User: The target is a bacterial peptidase C51 domain-containing protein.

Target sequence: MLAVAGAQADAAVREQPRNSNRGPEVDAYLRRAGVHPGLAWCCAFTYWCFDEAAQQAGRINPMFKTAGCLNHWQNAQRQGARRLLARDAVADPSAVPPGAIFIMDFGGGLGHTGFVERIEGGYIHTIEGNTDASQGREGGGVYRLQRKLASINKGFIDYAGV

Starting minibinder: QRLSESLRRALRKLFGGDPELAELMMELLQAARNGASAEEFAELRRRARRRLSQYGYEIVQALQTRVMMNPLSPEELERILEAIERHLQ

Folding the sequences together gives this model.
């Protein structure tokens, strides 16, 4: 699924209109997760990537079907996924494999999520939807980012053994 | 419609340690109450991305989407802001 996510980032998928939570790709991510266009789409992007990768491999998609990143955190273990708490990832970054999904929890039912591409020197390199690494020039879209590992406050979801 | 004085005081208290975040939250809430257009909300997100840290931007962007898709009572909004503040503490 990382190759699928990377291709979306390389294609510079963006919201259309800018900062609208809309666009042909963004709407497709949400539709695949079974929800209306215009909603927060960071989790739907991760689901779409898993579903595309499964289809390309002729396999069943292992990911819990949701467009809600906190709902994903609550339900991922029902699909057999491993959850790694944020403090344990800081203590042992090697426990977070490529392709893990990070979860940030902001409170109030708000959160953010994306893929871990790799971890180096206390930083995670990510592929994310529903964010903006362009300082507003290109608007919301699919981007590669670098974040401090310690900024991931909830934890990680890993489907590698599913 | 204008935000109540008590809500304005709560925002300053909750986000006074990050006045740019507090200001953008205030503007977002005011825009929602005034029936702002999709274009106005898009501009608020652009300003948020240029003014805030990546972390602050993610919060504003998530709250904006919630407000755009699901209008909230003042009471619901206060609960969400208090919950966010507890997570920032």
């Amino acid at each position: 699924m990382l190759a699928v996510a990377g291709a979306q980032a390389d294609a510079a998928v963006r919201e259309q209109p800018r900062n609208s939570n809309r666009g042909p790709e963004v709407d497709a991510y949400l539709r695949r997760a079974g929800v209306h266009p215009g909603l927060a789409w960071c989790c739907a992007f991760t689901y779409w990537c898993f579903d595309e990768a499964a289809q390309q491999a002729g396999r069943i998609n292992p990911m819990f079907k949701t467009a809600g990143c906190l709902n994903h955190w609550q339900n991922a273990q029902r699909q057999g996924a491993r959850r790694l708490l944020a403090r344990d990832a800081v203590a042992d970054p090697s426990a977070v494999p490529p392709g893990a999904i990070f979860i940030m929890d902001f409170g109030g039912g708000l959160g953010h999520t994306g893929f871990v591409e790799r971890i180096e020197g206390g930083y995670i390199h990510t592929i994310e939807g529903n964010t903006d690494a362009s300082q507003g020039r290109e608007g919301g879209g699919v981007y590669r980012l670098q974040r401090k590992l310690a900024s991931i406050n909830k934890g990680f979801i890993d489907y590698a053994g599913v | 419609q204008r935000l109540s004085e008590s809500l304005r005081r709560a925002l300053r208290k909750l986000f006074g340690g990050d006045p740019e975040l507090a200001e953008l939250m205030m503007e977002l809430l005011q825009a929602a109450r005034n029936g702002a257009s999709a274009e106005e909300f898009a501009e608020l997100r652009r300003r948020a991305r240029r003014r805030l840290s990546q972390y602050g931007y993610e919060i504003v962007q998530a709250l904006q989407t919630r407000v755009m898709m699901n209008p909230l009572s003042p009471e619901e909004l206060e609960r969400i802001l208090e919950a966010i503040e507890r997570h920032l503490q």

Expert: All structures and outcomes here are computed predictions, and none has been tested experimentally.

User: What does I84→V do in the binder's fifth helix?

Expert: Predicted affinity decreases sharply. I84 rests against target L110, and the shorter valine still reaches it while also touching G107. Binder R66 loses its contact with L110, and binder H87 gains a hydrogen bond to target N153. These small shifts do not readily explain so large a drop. The starting design stays.

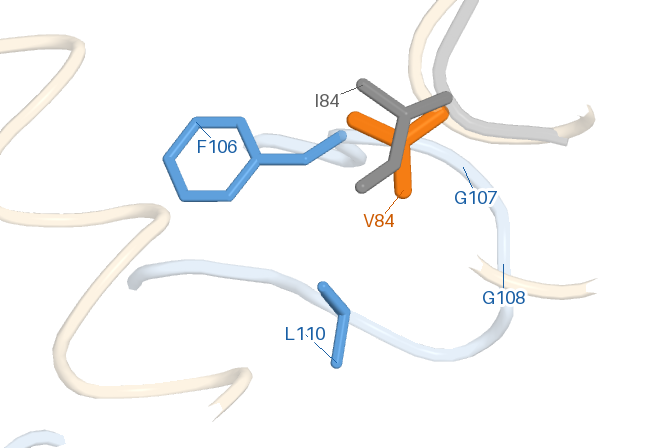
I84→V beside target F106, G107, G108 and L110, with the old side chain gray, the new one orange and the target blue. In every panel, a dashed line is a polar contact in that particular model; the text counts only contacts that most of the models share.

User: And R49→S/I84→V?

Expert: This is expected to be a much weaker binder, with no reliable placement on the target. In the third helix, R49 hydrogen-bonds to the backbone of target D132 and lies along Q135 and G136. Serine is probably too short for that, but I84→V is already damaging alone, so serine's share is unknown.

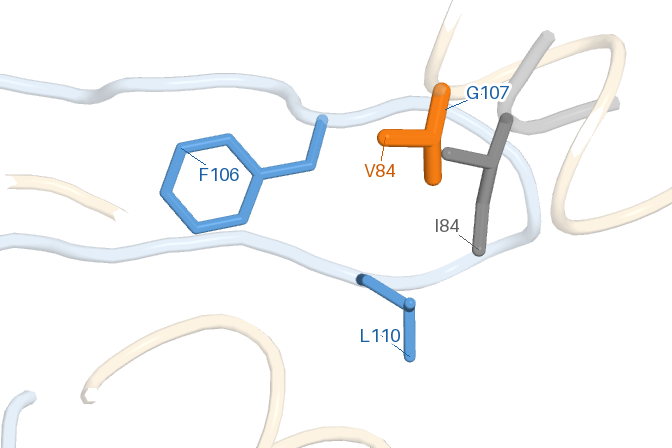
I84→V with target F106, G107 and L110.

User: How about L63→M/A83→M?

Expert: The pair is predicted to be very damaging, and the binding mode becomes uncertain. Binder L63, in the fourth helix, sits against target L110, while A83 only grazes F106, G107 and G108. Longer side chains may crowd this patch, though either change could be responsible.

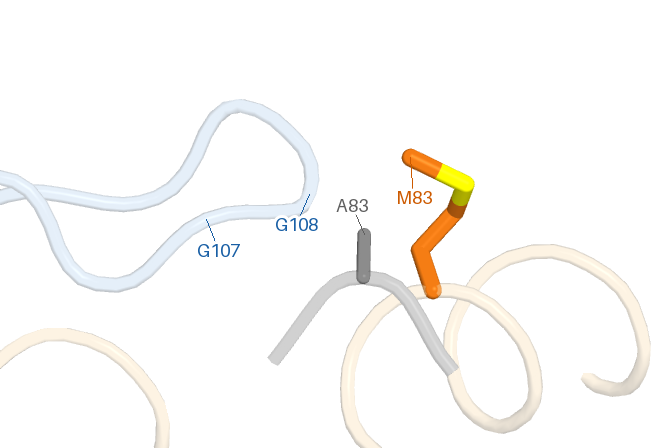
A83→M overlaid on the earlier pose, near target G107 and G108.

User: What happens with M69→E?

Expert: The design is predicted to bind much more weakly. Binder M69 covers target G38 and L39, whereas glutamate finds no lasting contact, and binder A42 also leaves target N19. A charged group is probably a poor partner for that nonpolar spot.

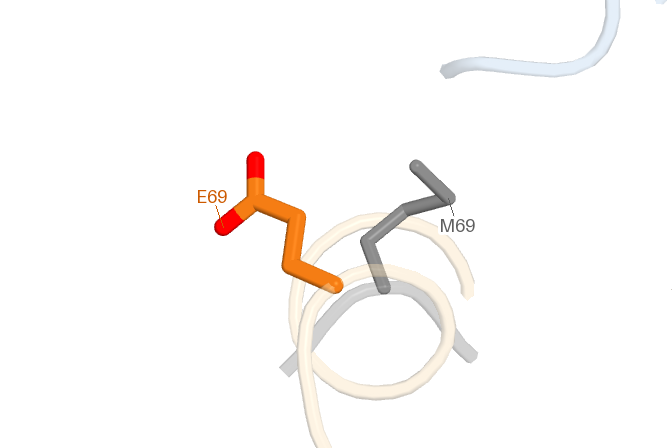
M69→E with the old binder overlaid on the new pose, and no target residue close enough to draw.

User: What about Q54→R?

Expert: Predicted affinity falls steeply, and no dependable pose emerges. Binder Q54, early in the fourth helix, hydrogen-bonds to target T131 and touches L145. Arginine is longer and would bring positive charge near target R147, either of which might upset the fit.

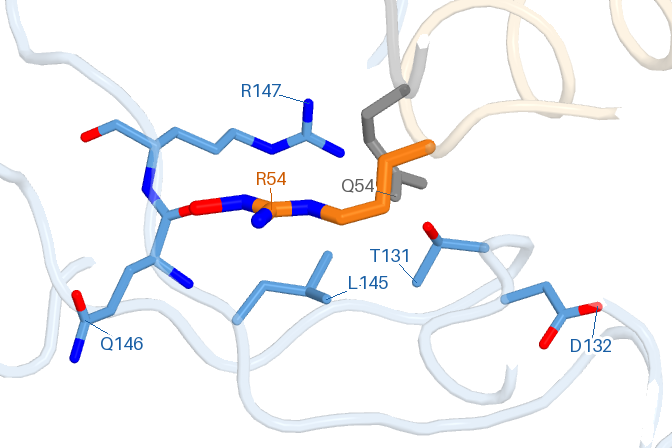
Q54→R among target T131, D132, L145 and R147.

User: And Y55→E, next door?

Expert: This is predicted to bind more tightly. Glutamate keeps the tyrosine's contact with target F106, so the ring seems dispensable. Elsewhere, binder R49 gains a salt bridge with target D132, and binder Y57 a hydrogen bond to N19. Binder A42 moves from target N19 to S20, and R46 leaves G136. The benefit may come from this resettling. Y55→E is carried forward in the best design so far.

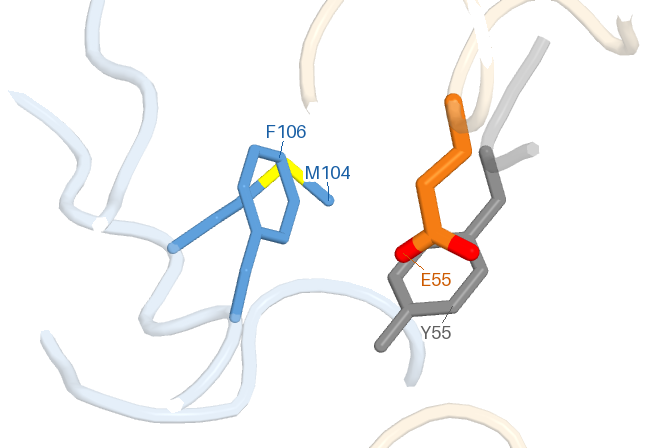
Y55→E beside target M104 and F106.

User: What does Q54→E do on that background?

Expert: It is expected to give a far weaker binder, whose position is unresolved. Glutamate resembles glutamine in size, but it is charged and lacks the amide's hydrogen-bond donor. With arginine also damaging, the site at target T131 appears to prefer a neutral amide.

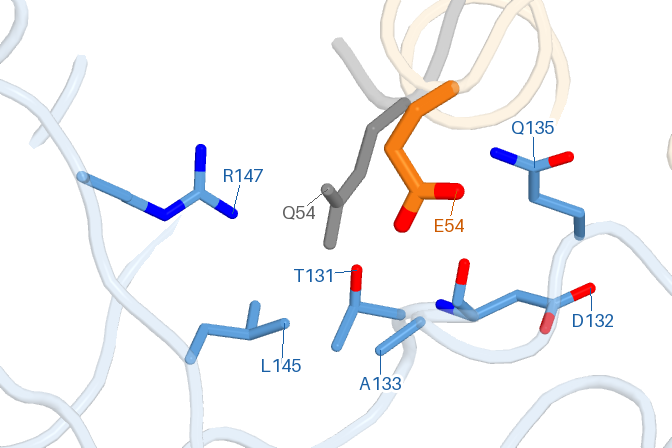
Q54→E overlaid on the earlier pose, near target T131, D132 and R147.

User: How does I59→L/I80→Q fare?

Expert: Predicted affinity drops a long way. Binder residue 59 still touches target F106, and residue 80 still touches G108. However, binder Q54 loses its hydrogen bond to T131, E55 shifts from F106 to M104, and A83 leaves G107. Altered shape or added polarity may disturb how the helices sit, but the two changes cannot be separated.

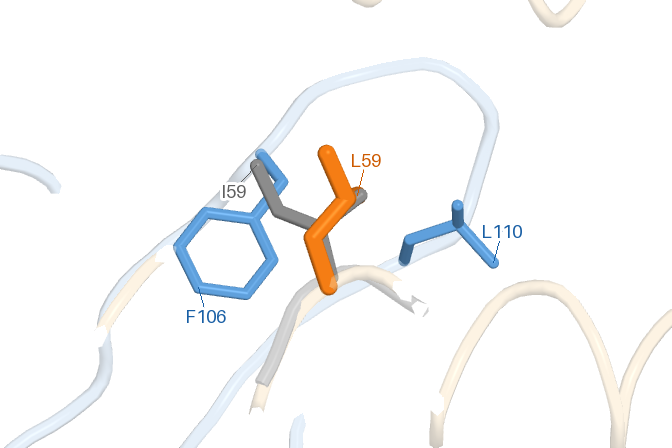
I59→L next to target F106 and L110.

User: And R66→M?

Expert: That is predicted to be tolerated, with affinity about level. Methionine keeps the arginine's contact with target L110 and adds G109, while binder M69 picks up L39. This suggests that the nonpolar stretch of the side chain matters more than its charge. Without a gain, R66 stays.

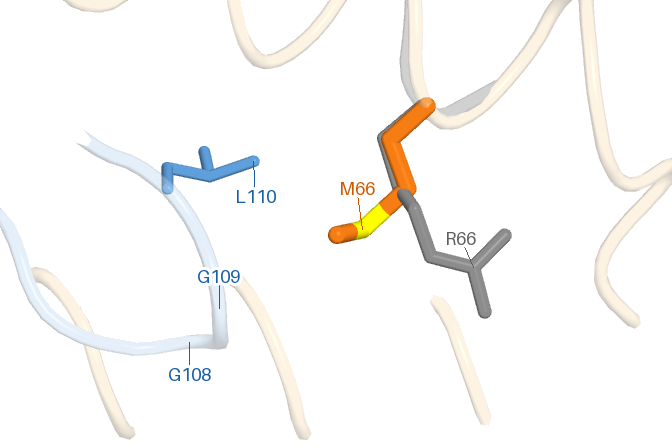
R66→M alongside target G108, G109 and L110.

User: What about L63→Y?

Expert: The binder is predicted to bind far more weakly and has no convincing pose. Leucine meets target L110 with a compact nonpolar side chain, and a bulky ring may not fit there. That agrees with the round containing L63→M, though it had a second change.

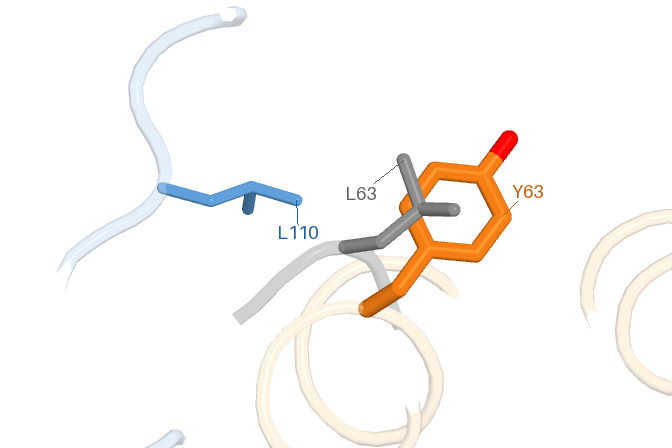
L63→Y facing target L110.

User: And T65→V?

Expert: Predicted affinity decreases. Binder T65 touches target L39 and A40 and hydrogen-bonds to the A40 backbone. Valine has a similar shape and keeps the packing, but the bond disappears. The missing hydroxyl is the likely cost, despite a new hydrogen bond from binder Q61 to target N130.

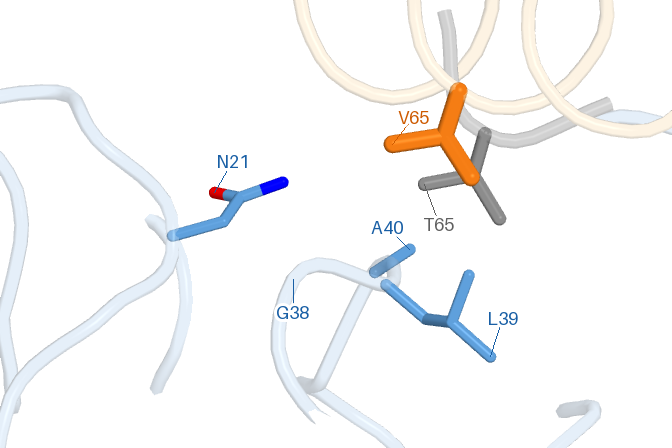
T65→V near target N21, L39 and A40.

User: What does Q61→Y do?

Expert: It is predicted to be strongly damaging. Binder Q61, midway along the fourth helix, hydrogen-bonds to target N21 and touches N130. Tyrosine spreads over E15, N19, N21 and N130, bonding to E15 instead. Broader contact does not help here, perhaps because this polar site suits a slimmer amide.

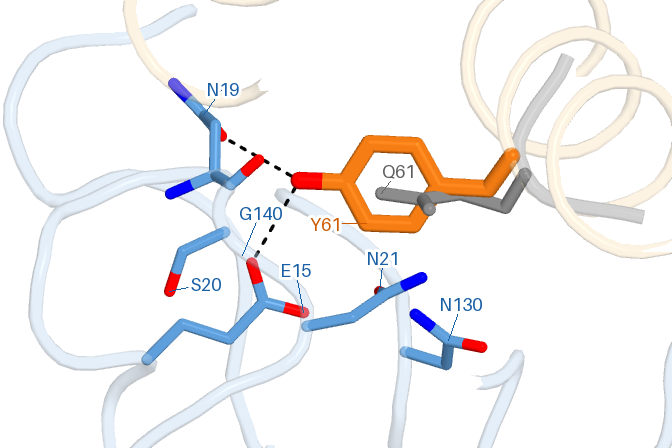
Q61→Y among target E15, N19, N21 and N130.

User: How about R45→H?

Expert: A much weaker binder is expected, and it docks differently. Binder R45 lies against target N19 and hydrogen-bonds to its backbone. In the new pose, histidine instead bonds to the F106 backbone and touches G107 and G108. Arginine's reach may help hold the third helix at the N19 loop.

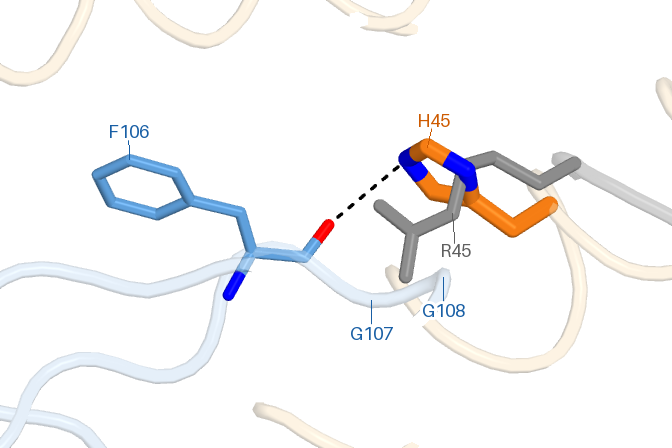
R45→H with the old binder overlaid on the new pose, near target F106, G107 and G108.

User: And Q54→E/I84→V together?

Expert: Predicted affinity decreases greatly. Neither new residue keeps a stable contact, so their links to target T131 and L110 vanish. Binder T65 also stops resting against A40, and H87 loses its bond to the D105 backbone. Each change is damaging alone in an earlier round, and pairing them brings no rescue.

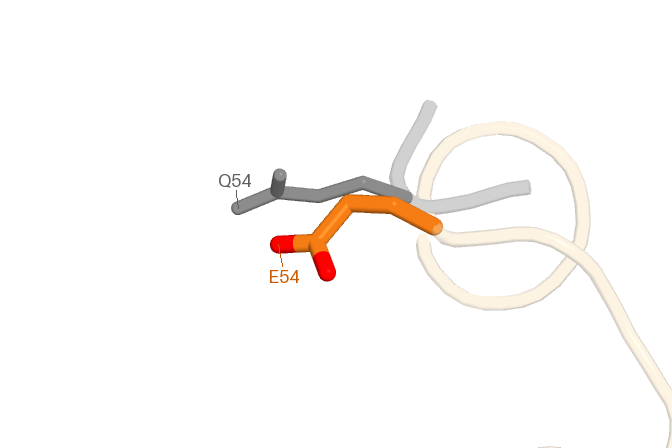
Q54→E with the old binder overlaid on the new pose, and no target residue within drawing range.

User: What happens with E58→Q/H87→W?

Expert: This is predicted to bind much more weakly. Binder E58 sits against target F106, H112 and T131, forming a salt bridge with R147 but lying near the negative E128. Glutamine removes both charge interactions and hydrogen-bonds to H112 and T131. At binder position 87, tryptophan touches F106 and adds N153 but loses histidine's bond to the D105 backbone. Either change could account for the decline.

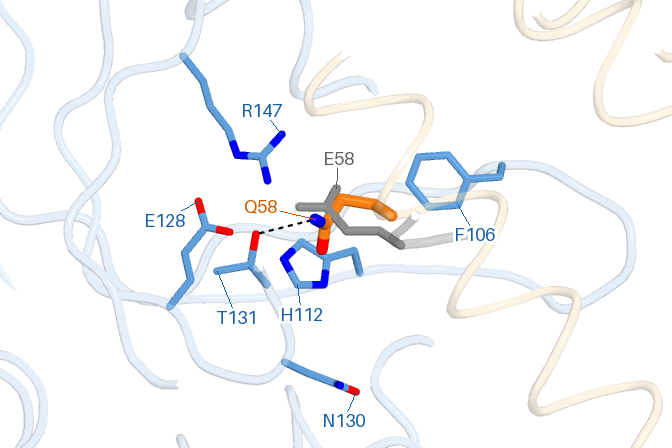
E58→Q surrounded by target F106, H112, E128, T131 and R147.

User: And E58→W/E85→Y?

Expert: The pair is predicted to be advantageous. Binder W58 lies against target M104, F106, H112, T131 and R147, and still hydrogen-bonds to T131. The salt bridge is gone, but so is the repulsion from E128. Binder Q54 gains a bond to R147 and M68 reaches L39, while R49 loses its bond to the D132 backbone.

Binder residue 85 has no persistent target contact before or after. The large ring filling the site at 58 is therefore the likelier explanation, though no variant isolates it. Both changes join the best design so far.

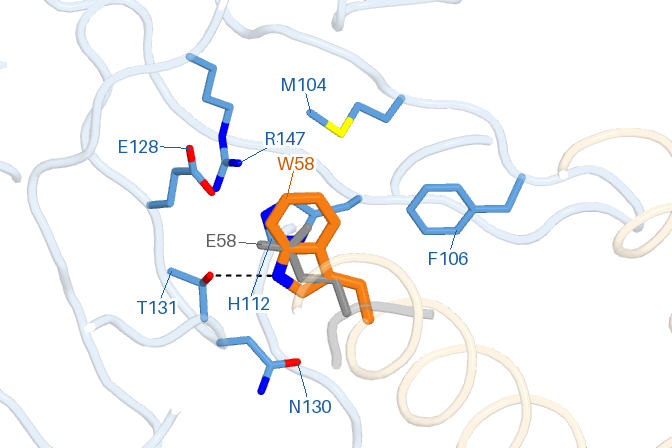
E58→W amid target M104, F106, H112, T131 and R147.

User: What about T65→S/I84→V?

Expert: Predicted affinity is essentially unchanged, so neither change is kept. Binder S65 preserves the hydrogen bond to the target A40 backbone that valine loses, supporting a role for the hydroxyl. V84 still touches target L110. Its earlier penalty therefore seems to depend on context, whether the newer background or the accompanying serine.

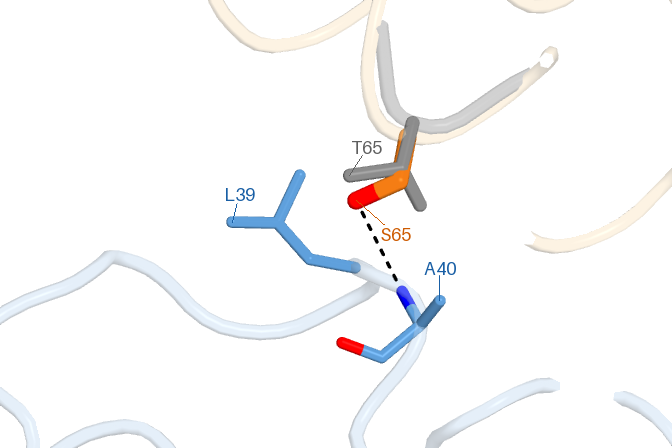
T65→S beside target L39 and A40.

User: Which design is best overall?

Expert: The one carrying Y55→E/E58→W/E85→Y. It is predicted to bind far more tightly than the start, with a confidently modelled interface.

Final sequence: QRLSESLRRALRKLFGGDPELAELMMELLQAARNGASAEEFAELRRRARRRLSQEGYWIVQALQTRVMMNPLSPEELERILEAIYRHLQ

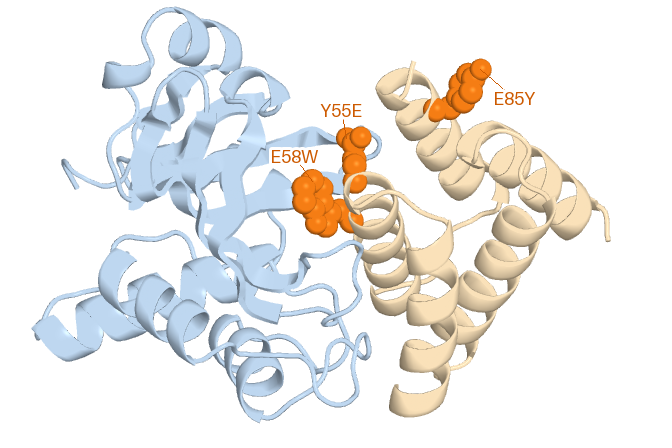
The final complex, with the target pale blue, the binder pale orange and side chains that differ from the start as orange spheres.

User: What does this target want from a binder?

Expert: The predictions favor a fourth helix that combines nonpolar packing with well-placed hydrogen bonds. Tryptophan at binder position 58, tested alongside Y85, suits the site formed by target M104, F106, H112, T131 and R147. Binder I59 meets target F106, where E55 is preferred to tyrosine. L63 and I84 cover target L110, and M69 covers L39. Position 66 accepts arginine or methionine.

Among the polar positions, the predictions favor glutamine at 54 for target T131, glutamine at 61 for N21, and a small hydroxyl at 65 for the A40 backbone. On the flanking helices, R45 holds the target N19 loop. R49 meets D132 and H87 bonds to the D105 backbone, though neither is tested alone.

They disfavor either charge at 54, glutamate at 69, tyrosine at 61 or 63, histidine at 45 and valine at 65. Valine at 84 is risky, being tolerated only alongside S65 in the W58 design.